Designing a minibinder for a Streptomyces family I36 peptidase inhibitor

The site on this target, a Streptomyces peptidase inhibitor of family I36, mixes tyrosine rings with polar groups across strand and loop. A binder must cover the rings without burying polar atoms that lack hydrogen-bond partners.

Target sequence: MRMIRPALALGATALALATAAAGPASAAGPSPAPAPKAPTFCTYVVDTGEGGCFATKAQAAELGARADYKDLGRIWSDANSGGSEFTFRGSVGCNWRYPEFNDLGKWGWNDTVSSAQGITCPITLWEHKDFRGAHQTYYGYNAYVGDGMNDKATSVSFDVR

Starting binder, 63 residues: MEEIVERIKKRLKGAASAKVEFKDGQIRVIVSINNDAYNYIAPADYEDAIEALAEHIEDRLRQ

The two are predicted to dock like this:
């Protein structure tokens, strides 16, 4: 309910009208969309197969925080590195593909990726799971994955550099 | 840019076709290899992106 400023409005009858406007005149459509989830920050370590999603970047950064591990690449749910973030780490080479990346849906990430970064490795986004369908390989930071891939990626691989 | 395009064409001559475009601050290279289309994308300021891409594509053509 908005506070009505008493800007010299002589209509003190505003009391009688306020509750009528708050009625459930909502359209007959479905329930309101759920509130956007708070972003999550995930890390997967290819060397150990350990992964997790956390409420903060600091928590996610602790997983696989070893001097001999590198960030292989990173993906985000929104353009411009926005929203949720998923970081892939390890010491293995860039020609490695893991079954756990074959279906981003196992991690709640299918059809969400909007920006991506190949850090140590170029990162390839695939339209379908199991490395199928249209695919695009990204070198460096890309603030937008393009209309052809936006919200479509379902598997991820790392290409040879 | 035309110099870089020439280098890509020279390295890929005879085995694949490559189209290079600049769009939305990105360099995009589209390569056809054995009837498959491959899309390689880098920001325009990514150093040596086209050189790295050309080497990668050459390696794939040798397989």
């Amino acid at each position: 309910m908005r506070m009505i400023r008493p800007a010299l409005a002589l209509g003190a009858t505003a009391l009688a009208l306020a509750t009528a406007a708050a009625g459930p005149a909502s359209a007959a459509g479905p329930s309101p969309a759920p509130a956007p989830k708070a972003p999550t920050f995930c890390t997967y370590v290819v060397d150990t197969g350990e992964g997790g999603c956390f409420a903060t970047k600091a928590q996610a950064a602790e997983l696989g925080a070893r001097a001999d591990y590198k960030d292989l690449g990173r993906i985000w749910s929104d353009a411009n590195s926005g929203g949720s973030e998923f970081t892939f780490r390890g010491s293995v080479g860039c020609n490695w593909r893991y079954p756990e990346f074959n279906d981003l849906g196992k991690w709640g990430w299918n059809d969400t990726v909007s920006s991506a970064q190949g850090i140590t490795c170029p990162i390839t986004l695939w339209e379908h799971k199991d490395f199928r369908g249209a695919h695009q390989t990204y070198y460096g930071y890309n603030a937008y994955v393009g209309d052809g891939m936006n919200d479509k990626a379902t598997s991820v691989s790392f290409d040879v550099r | 840019m035309e110099e870089i395009v020439e280098r890509i064409k020279k390295r890929l001559k005879g085995a694949a076709s490559a189209k290079v475009e600049f769009k939305d601050g990105q360099i995009r290279v589209i390569v056809s290899i054995n009837n498959d289309a491959y899309n390689y994308i880098a920001p325009a300021d990514y150093e040596d992106a086209i050189e790295a891409l050309a080497e990668h594509i050459e390696d794939r053509l040798r397989q």

All structures and binding outcomes here are computational estimates, and none has been measured. Each trial is compared with the template, the best design so far. The starting binder has no reliably predicted position on the target, so its contacts are unknown.

Trial 1. Q: What happens when the binder's third strand takes three swaps, Tyr40 to Trp, Ile41 to Leu and Pro43 to Val?
A: The variant comes out behind in the prediction. All three positions stay largely hydrophobic, and without a dependable pose no contact explains the loss.

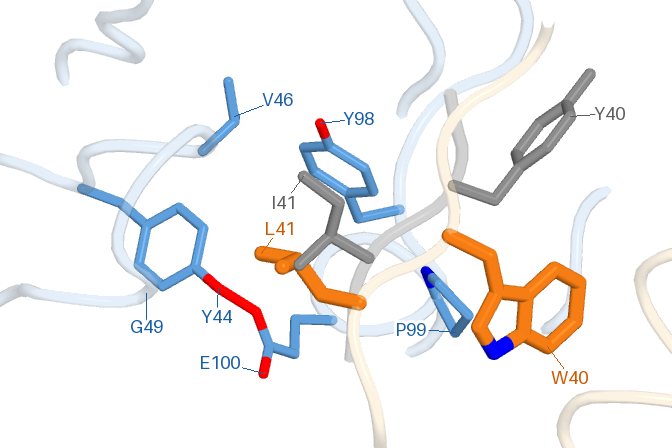
Tyr40 to Trp and Ile41 to Leu near target Tyr44, Tyr98 and Pro99, with the old binder overlaid on the new pose, old side chains gray, new ones orange and target residues blue. Only one of the repeated predictions is pictured each time, with dashes for its possible hydrogen bonds; the description keeps to bonds found in a majority of the models.

Trial 2. Q: What about Asn39 to Gln, in the same strand?
A: The prediction is about level. The amide reaches one carbon farther, but the binder's placement remains uncertain, and the template stays.

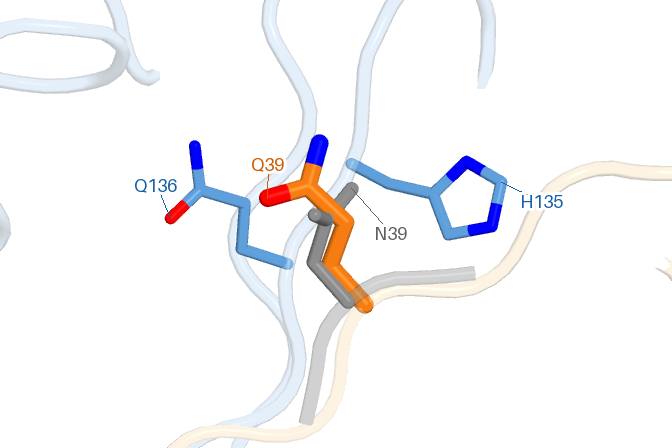
Asn39 to Gln, with target His135 and Gln136.

Trial 3. Q: How does Pro43 to Leu fare alone?
A: It is predicted to impair binding. Leucine frees a backbone that proline restrains, which may be costly, though there is no trustworthy pose to check.

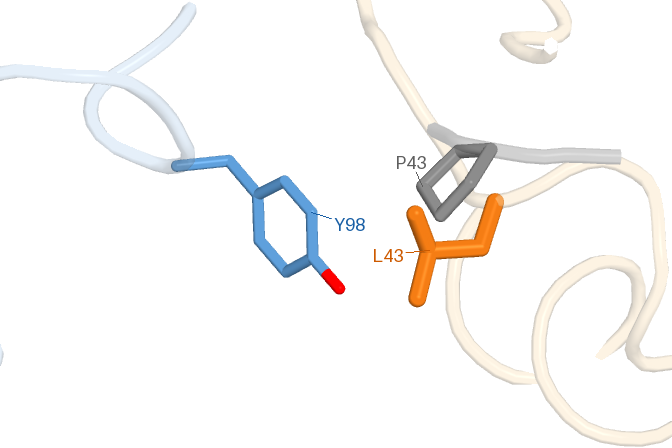
Pro43 to Leu near target Tyr98, with the old binder overlaid on the new pose.

Trial 4. Q: And Pro43 to Val alone?
A: This also comes out behind in the prediction, with placement still unresolved. Valine usually suits strands, so proline may supply a particular shape here.

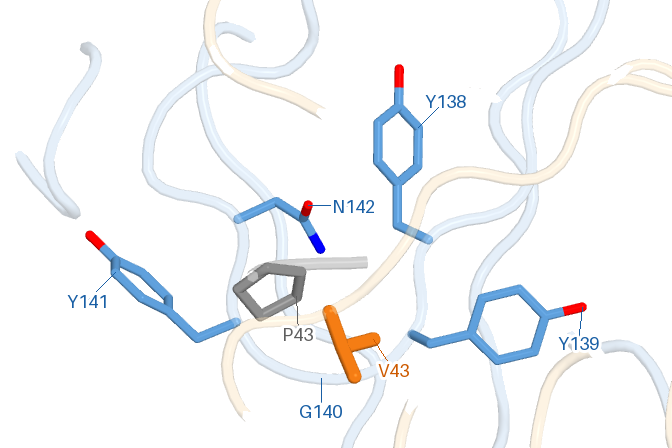
Pro43 to Val, with target Tyr138 through Asn142.

Trial 5. Q: What follows from Arg28 to Gln in the second strand, Asn34 to His in a loop and Ile41 to Ala in the third strand?
A: The variant comes out far ahead in the prediction and becomes the template, now with a well-defined pose. Ala41 rests against target Gln136 and Tyr138, and its backbone hydrogen-bonds to the backbone of Thr137 and Tyr139. Gln28 grazes target Gln136, while His34 has no lasting contact. A small side chain at 41 plausibly lets the two strands approach and pair, although no swap is tested separately.

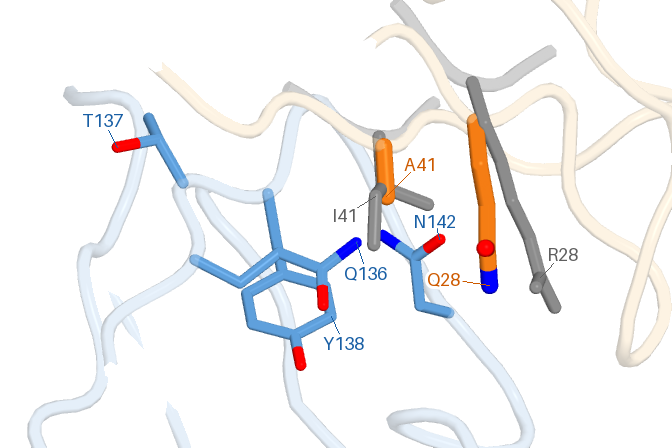
Ile41 to Ala and Arg28 to Gln, with target Gln136, Thr137, Tyr138 and Asn142.

Trial 6. Q: Binder Gln26 hydrogen-bonds to target Asn142 and the Tyr144 backbone, Tyr40 lies against target Tyr139, and Ala41 pairs with the target strand. What do Gln26 to Arg, Tyr40 to Met and Ala41 to Leu do?
A: Together they are predicted to impair binding severely, and the pose becomes unreliable. Leucine may crowd the pairing, but the loss of the amide or the ring could also be responsible.

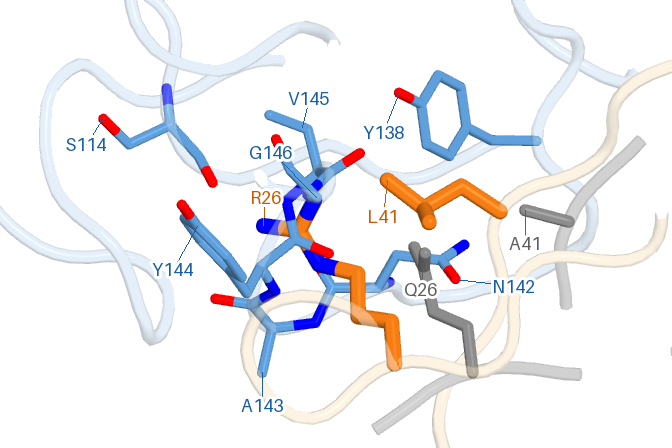
Ala41 to Leu and Gln26 to Arg, overlaid on the earlier pose, with target Tyr138, Asn142 and Tyr144.

Trial 7. Q: Binder Ala41 sits against target Gln136 and Tyr138, while Ala52, in the second helix, brushes Tyr139. What about Ala41 to Tyr with Ala52 to Tyr?
A: The pair falls far behind in the prediction, with no dependable placement. One or both rings probably need more room than the methyl groups occupied.

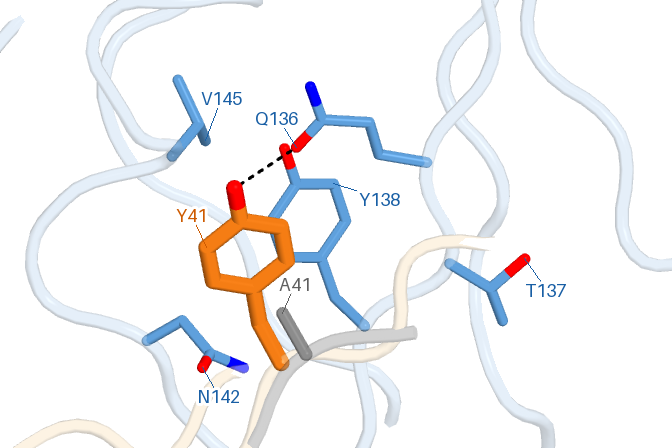
Ala41 to Tyr, with target Gln136, Thr137 and Tyr138.

Trial 8. Q: Binder Gln26 bonds to target Asn142 and Tyr144. Asn39 bonds to the backbone of His135 and Thr137 and touches Gln136, and Pro43 rests on Tyr141. How do Gln26 to Ala, Asn39 to His and Pro43 to Thr fare?
A: Predicted binding drops sharply, and the pose is no longer clear. Alanine cannot make glutamine's side-chain hydrogen bonds, a likely cost, but three contact points change at once.

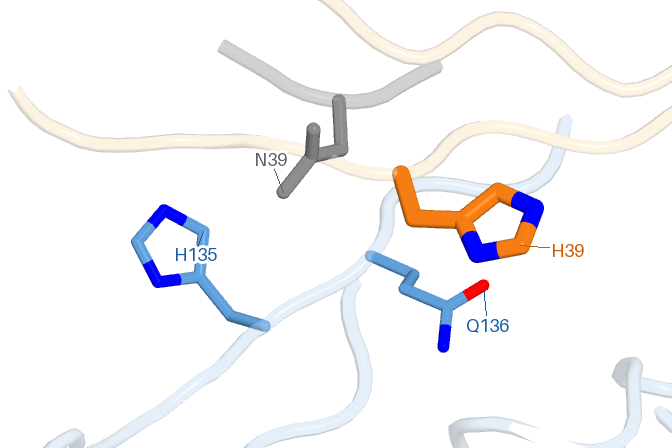
Asn39 to His, with target His135 and Gln136.

Trial 9. Q: With binder Pro43 resting on target Tyr141, what does Pro43 to Leu do in this template?
A: The variant comes out far behind in the prediction and loses its defined pose. This single swap shows that position 43 matters, probably through proline's compact ring or backbone restraint.

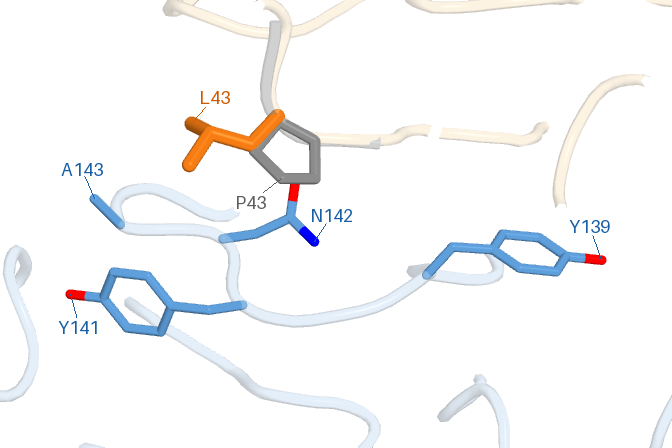
Pro43 to Leu, with target Tyr139, Tyr141 and Asn142.

Trial 10. Q: Neither binder Tyr46, in a loop, nor Arg60, in the second helix, touches the target consistently. What comes of Tyr46 to Asp with Arg60 to Met?
A: They are predicted to improve binding, and both enter the template. Asp46 lightly touches target Gly140 and Tyr141, and Met60 grazes Arg161, while binder Tyr40 and His56 stop packing against Tyr139. Removing a positive charge near target Arg161 may help, but these faint contacts do not settle the cause.

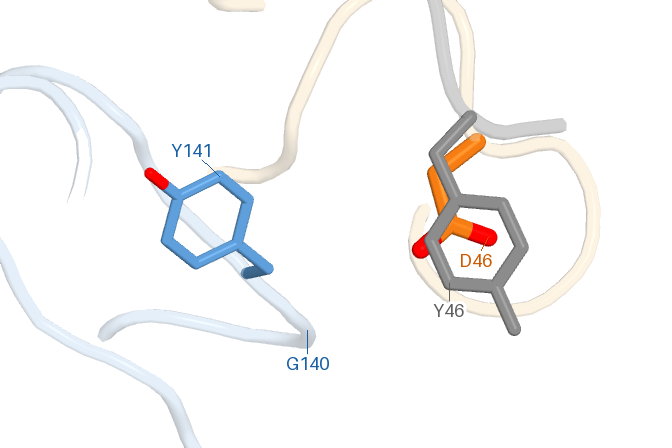
Tyr46 to Asp, with target Gly140 and Tyr141.

Trial 11. Q: In the binder's second helix, Ala52 and Leu53 lie against target Tyr139, and His56 against Val160 and Arg161. What about Ala52 to Gly, Leu53 to Gln and His56 to Asn?
A: This variant lands far behind in the prediction, without a reliable pose. The swaps reduce nonpolar surface and glycine tends to loosen helices, so the cover over Tyr139 probably suffers.

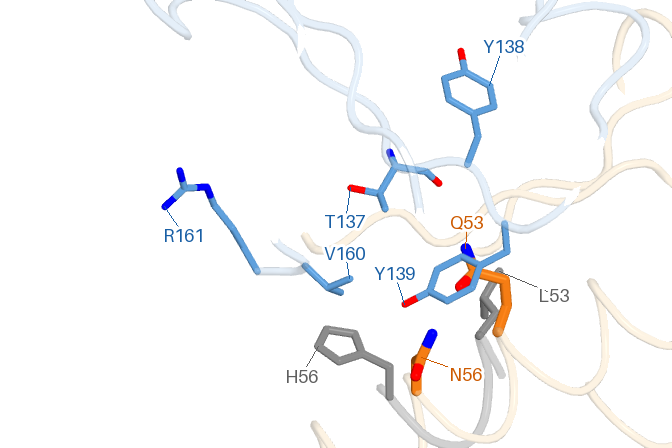
His56 to Asn and Leu53 to Gln, overlaid on the earlier pose, with target Tyr139, Val160 and Arg161.

Trial 12. Q: Binder Pro43 now contacts target Asn142, and Leu53 contacts Tyr139. What is the effect of Pro43 to Val with Leu53 to Gly?
A: They are predicted to impair binding greatly, leaving placement uncertain. Either could contribute, since valine has already fared poorly at 43 and glycine removes the side chain facing Tyr139.

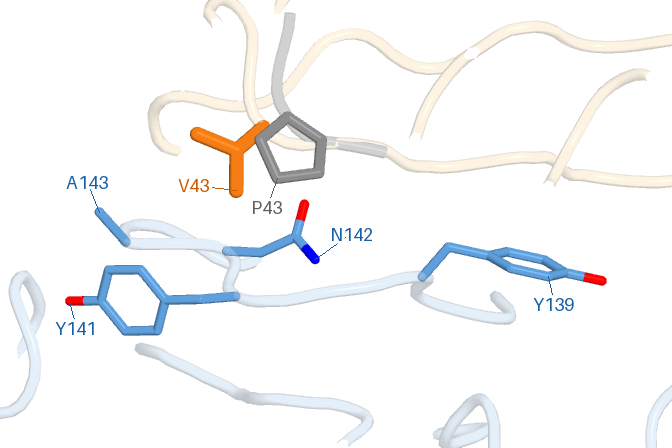
Pro43 to Val, overlaid on the earlier pose, with target Tyr139, Tyr141 and Asn142.

Trial 13. Q: Binder Leu53 lies against target Tyr139. How does Leu53 to Met fare?
A: It comes out ahead in the prediction and joins the template. Met53 touches the same tyrosine, so the gain may reflect a flexible, unbranched side chain fitting the ring better.

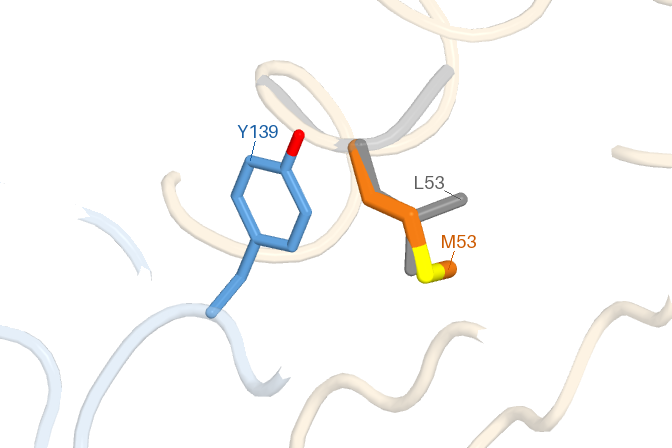
Leu53 to Met, with target Tyr139.

Trial 14. Q: Binder Ile4, in the first helix, and Ile30, in the second strand, make no regular target contact, while Asn39 engages His135, Gln136 and Thr137. What do Ile4 to Leu, Ile30 to Ser and Asn39 to Thr do?
A: Predicted binding is essentially unchanged, and the template stays. Leu4 and Ser30 remain off the interface. Thr39 keeps asparagine's contacts, suggesting that another small polar residue can serve here.

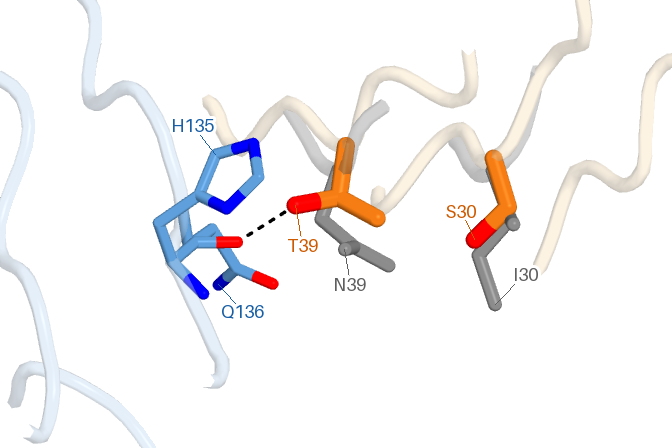
Asn39 to Thr and Ile30 to Ser, with target His135 and Gln136.

Trial 15. Q: Binder Asn39 contacts that same target stretch, and Asp45, in a loop, has no steady partner. What about Asn39 to Thr with Asp45 to Tyr?
A: The pair comes out behind in the prediction. Thr39 again keeps its contacts and Tyr45 gains none, but binder His56 loses its hydrogen bond to the target's Arg161 backbone. Since threonine was tolerated in trial 14, an indirect effect of Tyr45 is the likelier cause.

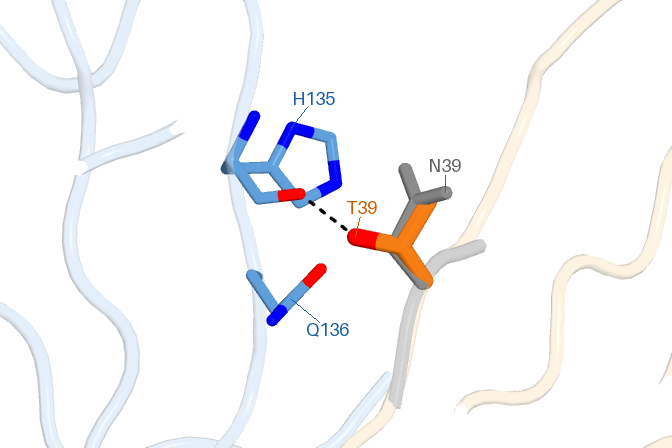
Asn39 to Thr, with target His135 and Gln136.

Trial 16. Q: Binder Asp46 skims target Gly140 and Tyr141. What does Asp46 to Gln do?
A: The prediction barely moves, so Asp46 stays. Gln46 packs against Tyr141 and hydrogen-bonds to its backbone, yet these added contacts bring no clear gain.

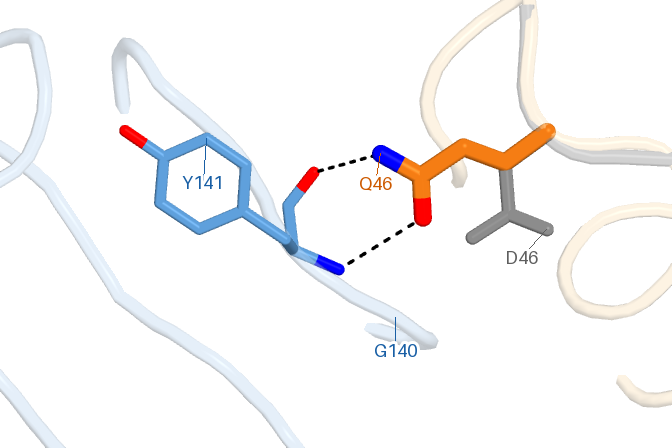
Asp46 to Gln, with target Gly140 and Tyr141.

The best design comes from trial 13 and is far ahead of the start in the prediction, with a confidently modelled interface. It carries Arg28 to Gln, Asn34 to His, Ile41 to Ala, Tyr46 to Asp, Leu53 to Met and Arg60 to Met.

Final binder: MEEIVERIKKRLKGAASAKVEFKDGQIQVIVSIHNDAYNYAAPADDEDAIEAMAEHIEDMLRQ

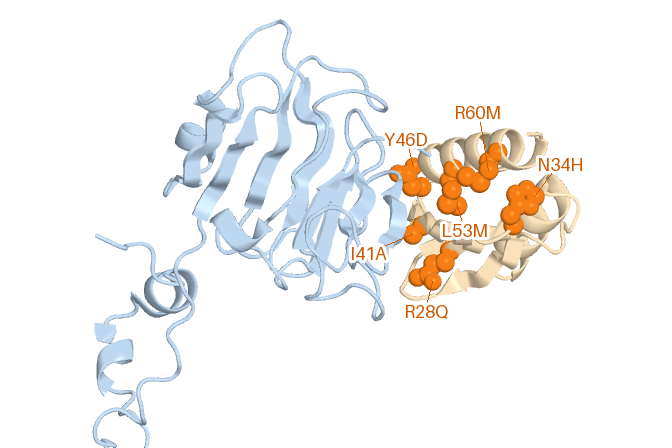
The final complex, with the target pale blue, the binder pale orange and side chains that differ from the start as orange spheres.

The predictions favor a binder strand paired backbone to backbone with target Thr137 and Tyr139, using a small alanine at 41, a short polar asparagine or threonine at 39 and proline at 43. Nonpolar Ala49, Ala52 and Met53 cover target Tyr139, with methionine preferred to leucine at 53. On one flank, the amide of binder Gln26 bonds to target Asn142 and Tyr144, and Asp24 bonds to the Asp147 backbone despite their like charges. On the other, binder Tyr38, Tyr40 and His56 meet target Arg161, the last two bonding to its backbone.

The clearest thing to avoid is replacing Pro43. On the weaker evidence of combined swaps, the predictions also disfavor bulk at 41 or 52, losing the amide at 26, tyrosine at 45, and glycine or polar replacements in the helix facing target Tyr139.